# Editing an antibody Fv against a Marfavirus DUF7320 domain-containing protein

The target, a DUF7320 domain-containing protein from Marfavirus (possibly just one domain of it): MYSDKTFTTSEFAELIPKFAQSLINKISERNPNAKLNVTQETPASYLFTVKGFKLEYYLIELLPNNHIQSTSVYAF

The starting Fv: VH: QVQLVQSGAEVKKPGASVKVSCKASGYSLSNDFTNWVRQAPGQGLEWMGLILKPADVTNYAQKLQGRVTMTTDTSTSTAYMELRSLRSDDTAVYYCARMDVRSGRPYWGQGTLVTVSS VL: DIQMTQSPSSLSASVGDRVTITCKASQNIEKLVGWYQQKPGKAPKRLIYSASNLASGVPSRFSGSGSGTEFTLTISNLQPEDFATYYCQQQLSESPTFGQGTKLEIK

Modelled complex:
Amino acid sequence: MYSDKTFTTSEFAELIPKFAQSLINKISERNPNAKLNVTQETPASYLFTVKGFKLEYYLIELLPNNHIQSTSVYAF
Amino acid sequence: QVQLVQSGAEVKKPGASVKVSCKASGYSLSNDFTNWVRQAPGQGLEWMGLILKPADVTNYAQKLQGRVTMTTDTSTSTAYMELRSLRSDDTAVYYCARMDVRSGRPYWGQGTLVTVSS
Amino acid sequence: DIQMTQSPSSLSASVGDRVTITCKASQNIEKLVGWYQQKPGKAPKRLIYSASNLASGVPSRFSGSGSGTEFTLTISNLQPEDFATYYCQQQLSESPTFGQGTKLEIK
Repeated sequence: MYSDKTFTTSEFAELIPKFAQSLINKISERNPNAKLNVTQETPASYLFTVKGFKLEYYLIELLPNNHIQSTSVYAF
Repeated sequence: QVQLVQSGAEVKKPGASVKVSCKASGYSLSNDFTNWVRQAPGQGLEWMGLILKPADVTNYAQKLQGRVTMTTDTSTSTAYMELRSLRSDDTAVYYCARMDVRSGRPYWGQGTLVTVSS
Repeated sequence: DIQMTQSPSSLSASVGDRVTITCKASQNIEKLVGWYQQKPGKAPKRLIYSASNLASGVPSRFSGSGSGTEFTLTISNLQPEDFATYYCQQQLSESPTFGQGTKLEIK
């Protein structure tokens, strides 16, 4: 995922709770027992951890060019 | 530049515990996965569990539930695996495999032989 | 747990050969499989992730394919350094499990 717009760090931080809510809403439709944890790594990066039937990890970043990027990450 | 060094070989008696360490150097551990995998002599690989810090996610293999604890010490970049109530069939080489979330590349320790004998 | 069954359990081949190792999952695991190489006395090394993606630094003679329940690792133009034991691993569940291994020996 790669955003069409640029964002400031402040705008990015304000979006994180909205991204988290959107993600848990989607996941709960498929798996009501899924849990989401959000860990801030830096002011420009957050790790979303989803624990359900499988473990899923998403790195949400504000890139140096001020676009937001979301990538899937695997544990092993 | 990333290097994982595990603690030295151990000989234990049945019923004892062992704690194996896995120290990382060459990168900062803000978020990383630490998997532990063991291999009995002449046997295949067996996944034991993982820990992700600081998110406090831990998952252990079902057969080891209640006997294993995985922890990390971020100040020393060291992961630990403790196995309690040891049995002879716990004799194995124990590997740590660590991956920084950002890079997605796993690194493996050299392995630690744990021998459980009466 | 999701069980991974490899075949064959062992295989002999000559340098230059093309070999194929198969792994079957007990349920659909999409493309969430890794392949590992292990030499005696050494830690495993990741070759393939997500069924078909070559890990960094792995020679292009290694390839993976499959989805669902059947997966293959293919080694073309077999080299002396390729004689090792190979493992598949499912990465779908919270308890990722390994296949039992395939020992590749020089003929």

The site includes the target's strand residues Thr39, Gln40, Glu41, Ser45, Leu47, Thr49, Lys51, Leu55, Tyr57, Leu59 and Glu61, plus two loop stretches, Gly52 to Lys54 and Val73 to Phe76. All structures and binding outcomes here are computed predictions, not measurements.

Binder residues are marked HC (heavy chain) or LC (light chain) and numbered sequentially along each chain; unmarked residues are the target's. Each round edits the template, meaning the best design so far.

## Round 1: LC Leu32Arg and LC Ser93Gly

These edits sit in CDR-L1 and CDR-L3. The starting design has no reliable placement on the target, so the old contacts are unknown. Under this variant, interaction with the target is predicted to be favoured, and it becomes the template.

LC Arg32 lies against Tyr74 and hydrogen-bonds to the Phe76 backbone, while LC Gly93 only grazes Leu55. Arginine offers hydrogen-bond donors that leucine lacks, and glycine may relax its loop; either could explain the gain.

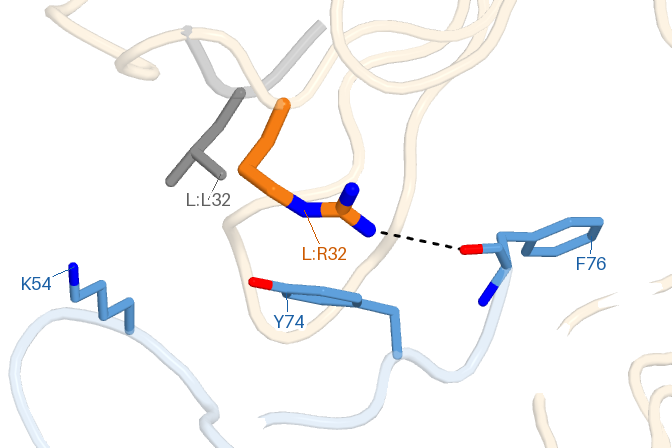
LC Leu32Arg beside Lys54, Tyr74 and Phe76, with the old side chain gray, the new one orange and target residues blue. These views use one predicted model apiece and draw its polar contacts as dashes; the text follows the consensus of the predictions, so the two can differ.

## Round 2: HC Asn35Gly and LC Glu94Phe

HC Asn35, in CDR-H1, hydrogen-bonds to the Ala75 backbone and touches Phe76. LC Glu94, in CDR-L3, rests against Lys51 and Leu55. Our model estimates that the pair greatly diminishes binding, so the template stays.

The variant cannot be placed reliably. Glycine cannot supply asparagine's side-chain hydrogen bond, a plausible cause, though the phenylalanine may contribute.

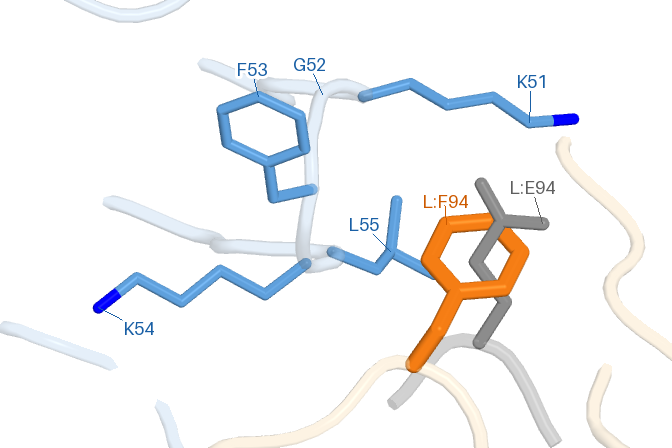
LC Glu94Phe beside the target's Lys51 to Leu55.

## Round 3: HC Asn35Met

This time the asparagine contacting Ala75 and Phe76 is replaced alone. The edit is predicted to render the binder less potent than the template and is dropped.

No trustworthy binding mode emerges. Methionine is longer and has no side-chain donor, which suggests that hydrophobicity near Phe76 cannot substitute for a compact amide.

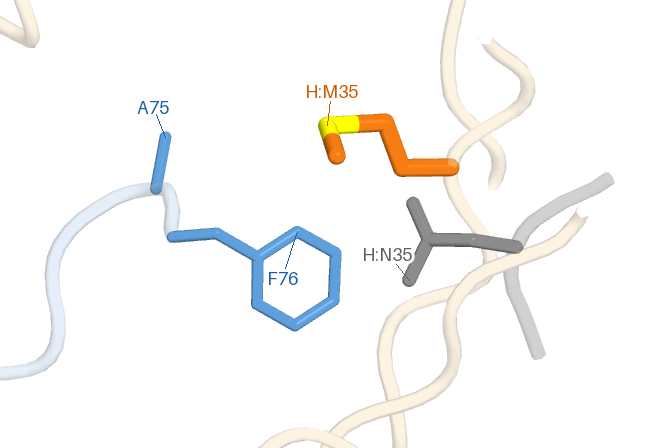
HC Asn35Met beside Ala75 and Phe76.

## Round 4: HC Asp32Ser and LC Gln91Asp

HC Asp32, in CDR-H1, has no consistent target contact, while LC Gln91, in CDR-L3, lies against Phe76. Adding these edits is expected to make binding weaker, so neither is kept.

HC Ser32 is equally unengaged, and LC Asp91 only brushes Tyr74 and Phe76. Elsewhere, HC Asn31 gains packing with Glu41 and HC Val37 with Phe76. HC Pro54 trades Glu41 for Thr39, HC Ala55 loses its packing with Thr39, and HC Phe33 loses Tyr74. A short, charged side chain may suit Phe76 poorly, but the edits are not tested separately.

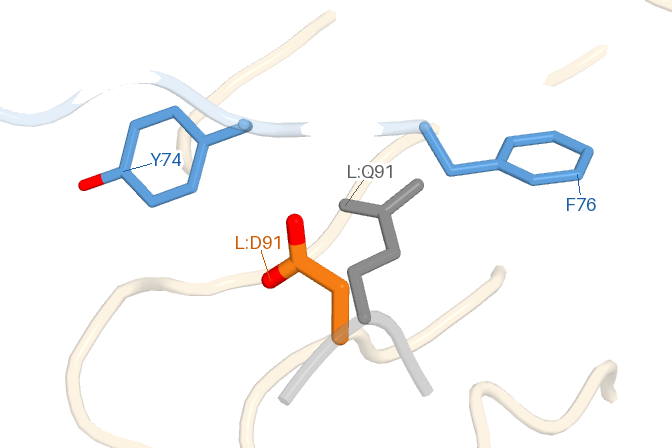
LC Gln91Asp beside Tyr74 and Phe76.

## Round 5: HC Asn35His and LC Gln91Arg

Both old residues touch Phe76, and the asparagine also bonds to Ala75. The prediction for this pair: binding far down against the template, which stays.

The model finds no convincing arrangement. Two larger side chains may crowd the space around Phe76, although there are no contacts to confirm it.

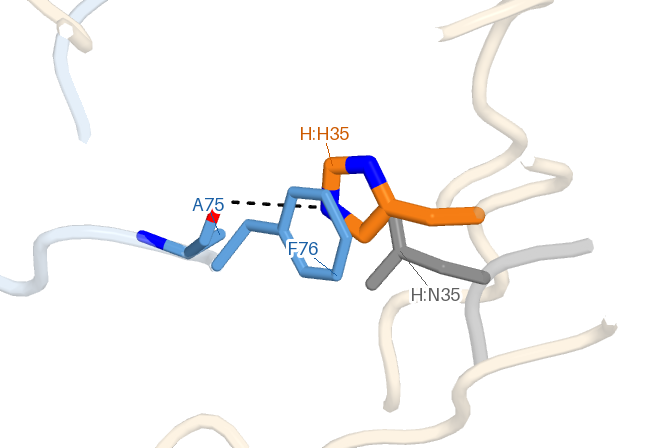
HC Asn35His beside Ala75 and Phe76.

## Round 6: HC Asn35Ile and LC Glu30Val

These edits replace the amide bonded to Ala75 and a CDR-L1 glutamate that forms a salt bridge with Lys54. If both are made, the binder is predicted to bind worse, so they are set aside.

The binding mode becomes uncertain. Neither branched hydrocarbon can reproduce the polar interaction it replaces, which probably accounts for the loss.

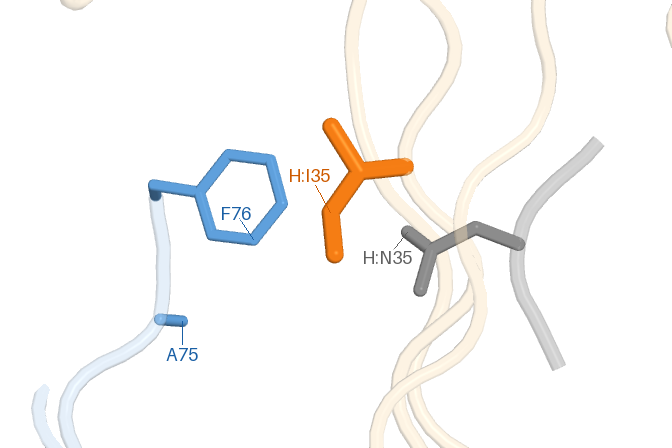
HC Asn35Ile beside Ala75 and Phe76.

## Round 7: HC Phe33Met and HC Asn59Phe

HC Phe33, in CDR-H1, nestles against Tyr57, Tyr74 and Ala75. HC Asn59, in CDR-H2, just reaches Leu55. Under this variant, the modelled interaction is strongly disfavoured, and the template is unchanged.

No dependable complex results. Flexible methionine may fit the two tyrosines less well than a flat ring does, or the new bulk at HC position 59 may interfere.

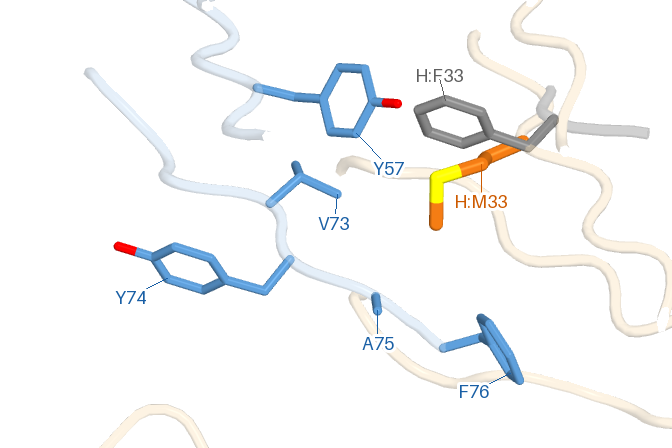
HC Phe33Met beside Tyr57 and Val73 to Phe76.

## Round 8: HC Phe33Ile and HC Arg102Leu

The ring touching Tyr57, Tyr74 and Ala75 is replaced again, along with a CDR-H3 arginine that pairs with Glu61. Our model estimates sharply diminished binding, and both edits are discarded.

The placement is again unreliable. Both variants lacking HC Phe33 fare badly, consistent with a need for its ring, but each has a second edit, and here the lost salt bridge could be enough.

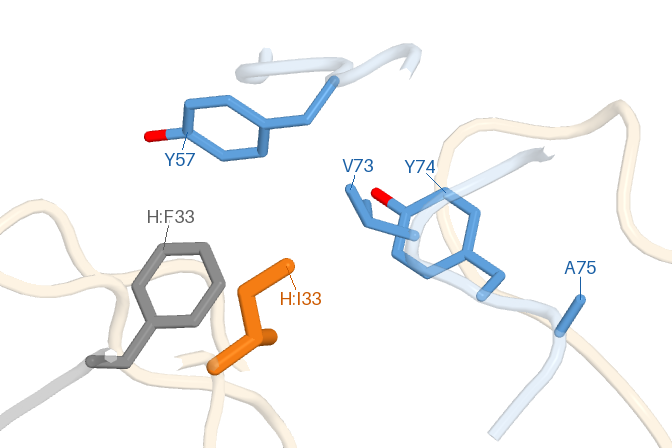
HC Phe33Ile beside Tyr57, Val73, Tyr74 and Ala75.

## Round 9: HC Asn35Asp and LC Glu30Asp

The old residues provide the hydrogen bond to Ala75 and the salt bridge to Lys54, respectively. The pair is predicted to render the binder far less potent than the template and is not kept.

The model cannot settle on a binding mode. Aspartate resembles asparagine in shape, but it cannot donate to a backbone carbonyl and is costly to bury. At LC position 30 it keeps the charge but may fall short of Lys54. Either effect could matter.

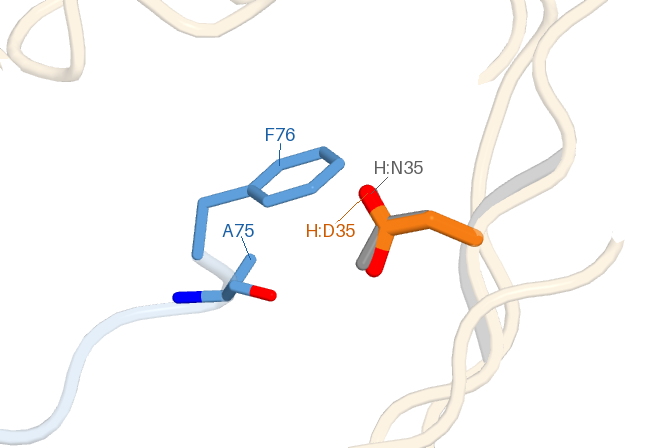
HC Asn35Asp beside Ala75 and Phe76, with the variant superimposed on the template's pose.

## Round 10: HC Pro54Leu and LC Glu94Tyr

HC Pro54, in CDR-H2, touches Glu41, and LC Glu94 lies against Lys51 and Leu55. Adding these edits should make predicted binding much tighter, and both enter the template.

HC Leu54 spans Thr39, Glu41 and Leu47. LC Tyr94 sits against Lys54 and Leu55 and hydrogen-bonds to the Gly52 backbone. HC Arg102 gains a salt bridge to Glu41, and HC Val37 meets Phe76. In exchange, packing is lost between HC Leu52 and Leu47, HC Ala55 and Thr39, and LC Pro96 and Phe76.

Broader coverage of the strands and the new polar links probably help, though neither edit can be credited alone. LC position 94 evidently accepts a ring, which points suspicion in round 2 toward HC Asn35Gly.

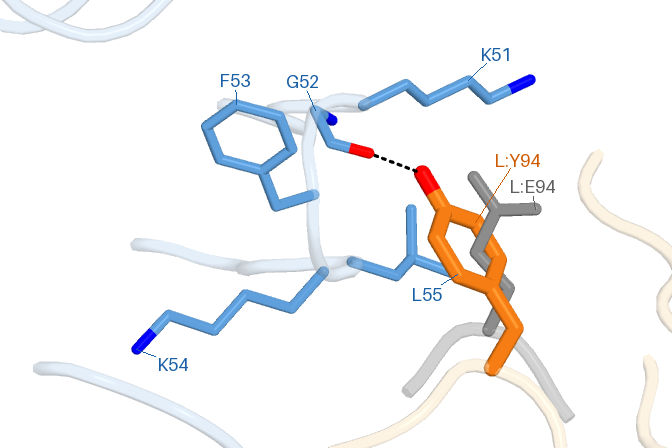
LC Glu94Tyr beside the target's Lys51 to Leu55.

## Round 11: HC Val101Ile

HC Val101, in CDR-H3, rests on Leu59 and Val73. With isoleucine here, computed binding is up against the template, and the edit is carried forward.

HC Ile101 makes only glancing contact with Glu41, Leu59 and Val73, while LC Pro96 regains Phe76. The local contacts do not explain the gain; a subtle change in how the Fv sits might.

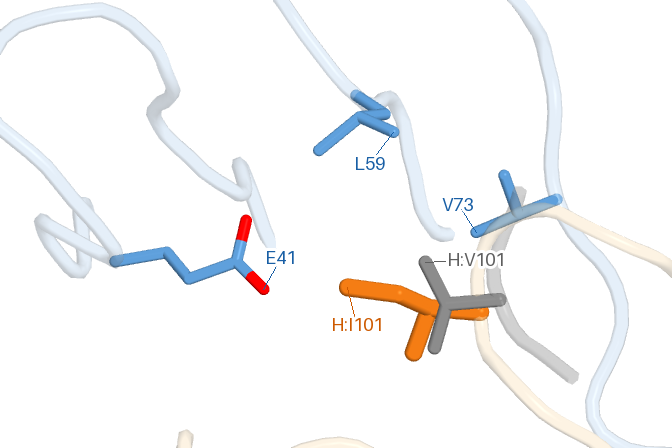
HC Val101Ile beside Glu41, Leu59 and Val73.

## Round 12: LC Ile29Val

LC Ile29, in CDR-L1, has no persistent contact with the target. If it is shortened to valine, the binder is expected to bind about equally well, so the template keeps isoleucine.

Valine does not engage the target either. LC Pro96 loses Phe76 again, suggesting that this contact alone matters little.

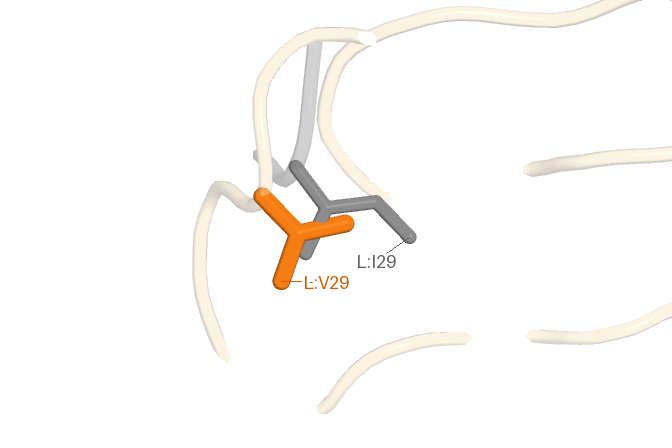
LC Ile29Val, with no target residue close enough to draw.

## Round 13: HC Leu52Tyr

HC Leu52, in CDR-H2, lightly touches Leu47 and Tyr57. Under the tyrosine variant, interaction is predicted to be strongly disfavoured, and leucine stays.

HC Tyr52 hydrogen-bonds to Glu41 and presses against Leu47, and LC Phe98 meets Phe76. However, HC Asn31 loses its hydrogen bond to Glu41, while LC Arg32 loses its bond to Phe76 and sits near the like-charged Lys54. The larger ring seems to win local contacts by shifting the wider interface.

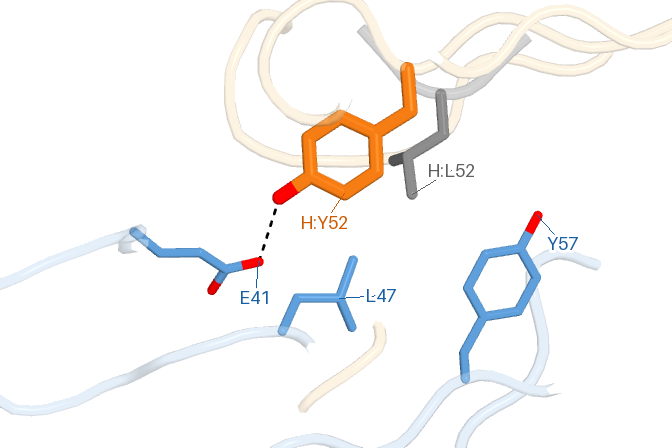
HC Leu52Tyr beside Glu41, Leu47 and Tyr57.

## Round 14: HC Ala55Tyr and LC Gln89Leu

HC Ala55, in CDR-H2, skims Thr39, Leu47 and Thr49. LC Gln89, in CDR-L3, lies against Phe76. Our model estimates that the pair greatly diminishes binding, so neither is adopted.

HC Tyr55 finds no stable partner, while LC Leu89 still touches Phe76. HC Ile101 settles onto Leu59 and LC Gln91 bonds to the Phe76 backbone, but HC Leu54 loses Thr39 and HC Ala97 loses Phe76. As in round 13, LC Arg32 gives up its backbone bond and lies near Lys54, hinting at a similar displacement, which either edit could cause.

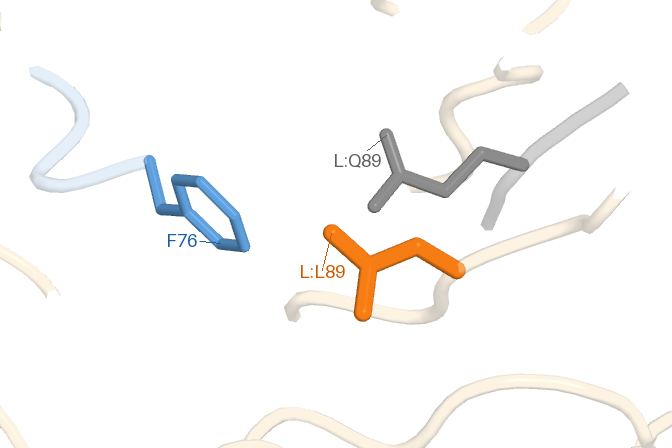
LC Gln89Leu beside Phe76.

## Round 15: HC Val57Leu

HC Val57, in CDR-H2, makes marginal contact with Thr49, Leu55 and Tyr57. Adding this edit should leave predicted binding about the same, and the template keeps valine.

HC Leu57 sits more firmly against Tyr57, but apparently that extra contact is worth little.

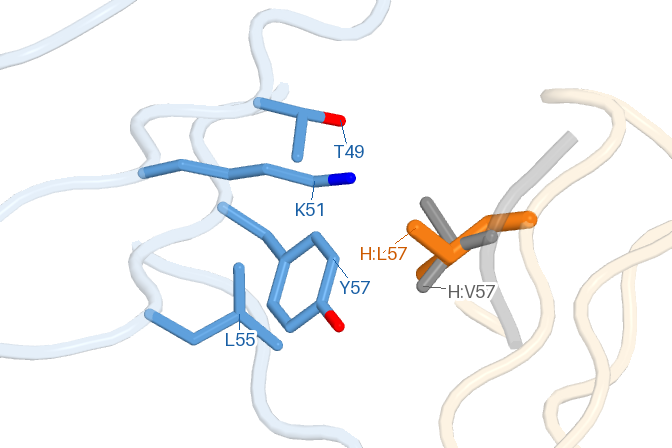
HC Val57Leu beside Thr49, Lys51, Leu55 and Tyr57.

## The final design and what the target wants

The best design comes from round 11 and carries LC Leu32Arg, LC Ser93Gly, LC Glu94Tyr, HC Pro54Leu and HC Val101Ile. It is predicted to bind far better than the start, with a confidently modelled interface.

Its sequence: VH: QVQLVQSGAEVKKPGASVKVSCKASGYSLSNDFTNWVRQAPGQGLEWMGLILKLADVTNYAQKLQGRVTMTTDTSTSTAYMELRSLRSDDTAVYYCARMDIRSGRPYWGQGTLVTVSS VL: DIQMTQSPSSLSASVGDRVTITCKASQNIEKRVGWYQQKPGKAPKRLIYSASNLASGVPSRFSGSGSGTEFTLTISNLQPEDFATYYCQQQLGYSPTFGQGTKLEIK

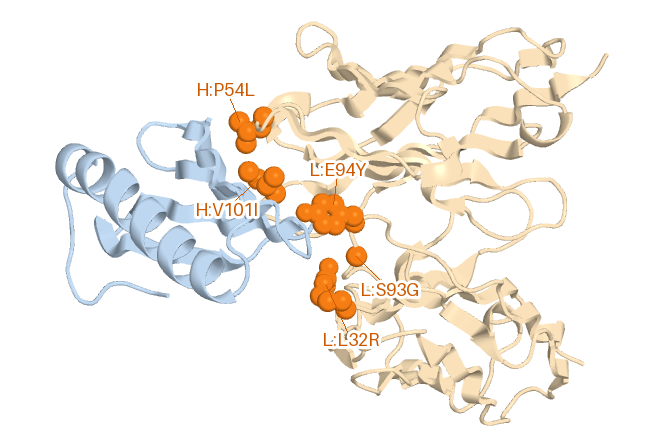
The final complex, with the target pale blue, the binder pale orange and side chains that differ from the start as orange spheres.

The predictions favour enclosing Phe76 between the two chains, using HC Asn35, Val37, Trp47, Ala97, Met99 and Trp108 together with LC Gln89, Gln91 and Pro96. They also favour hydrogen bonds to the backbone there: a small neutral amide at HC position 35 for Ala75, and a long donor, LC Arg32, for Phe76. Next door, aromatic HC Phe33 covers Tyr57 and Tyr74.

On the strands, the preferred design uses aliphatic side chains at HC positions 54 and 101, with HC Asn31 bonding to Glu41 and positive HC Arg102 bridging Glu41 and Glu61. At the Gly52 to Lys54 loop, it uses acidic LC Glu30, hydrophobic LC Leu92 and LC Tyr94, which both packs and hydrogen-bonds.

The predictions argue against replacing HC Asn35 or putting tyrosine at HC position 52. Less certainly, because the edits come in pairs, they disfavour removing the HC Phe33 ring, disturbing the salt bridges, placing charge at LC position 91, or adding bulk at HC position 55. Above all, they favour new contacts that leave the existing hydrogen bonds intact.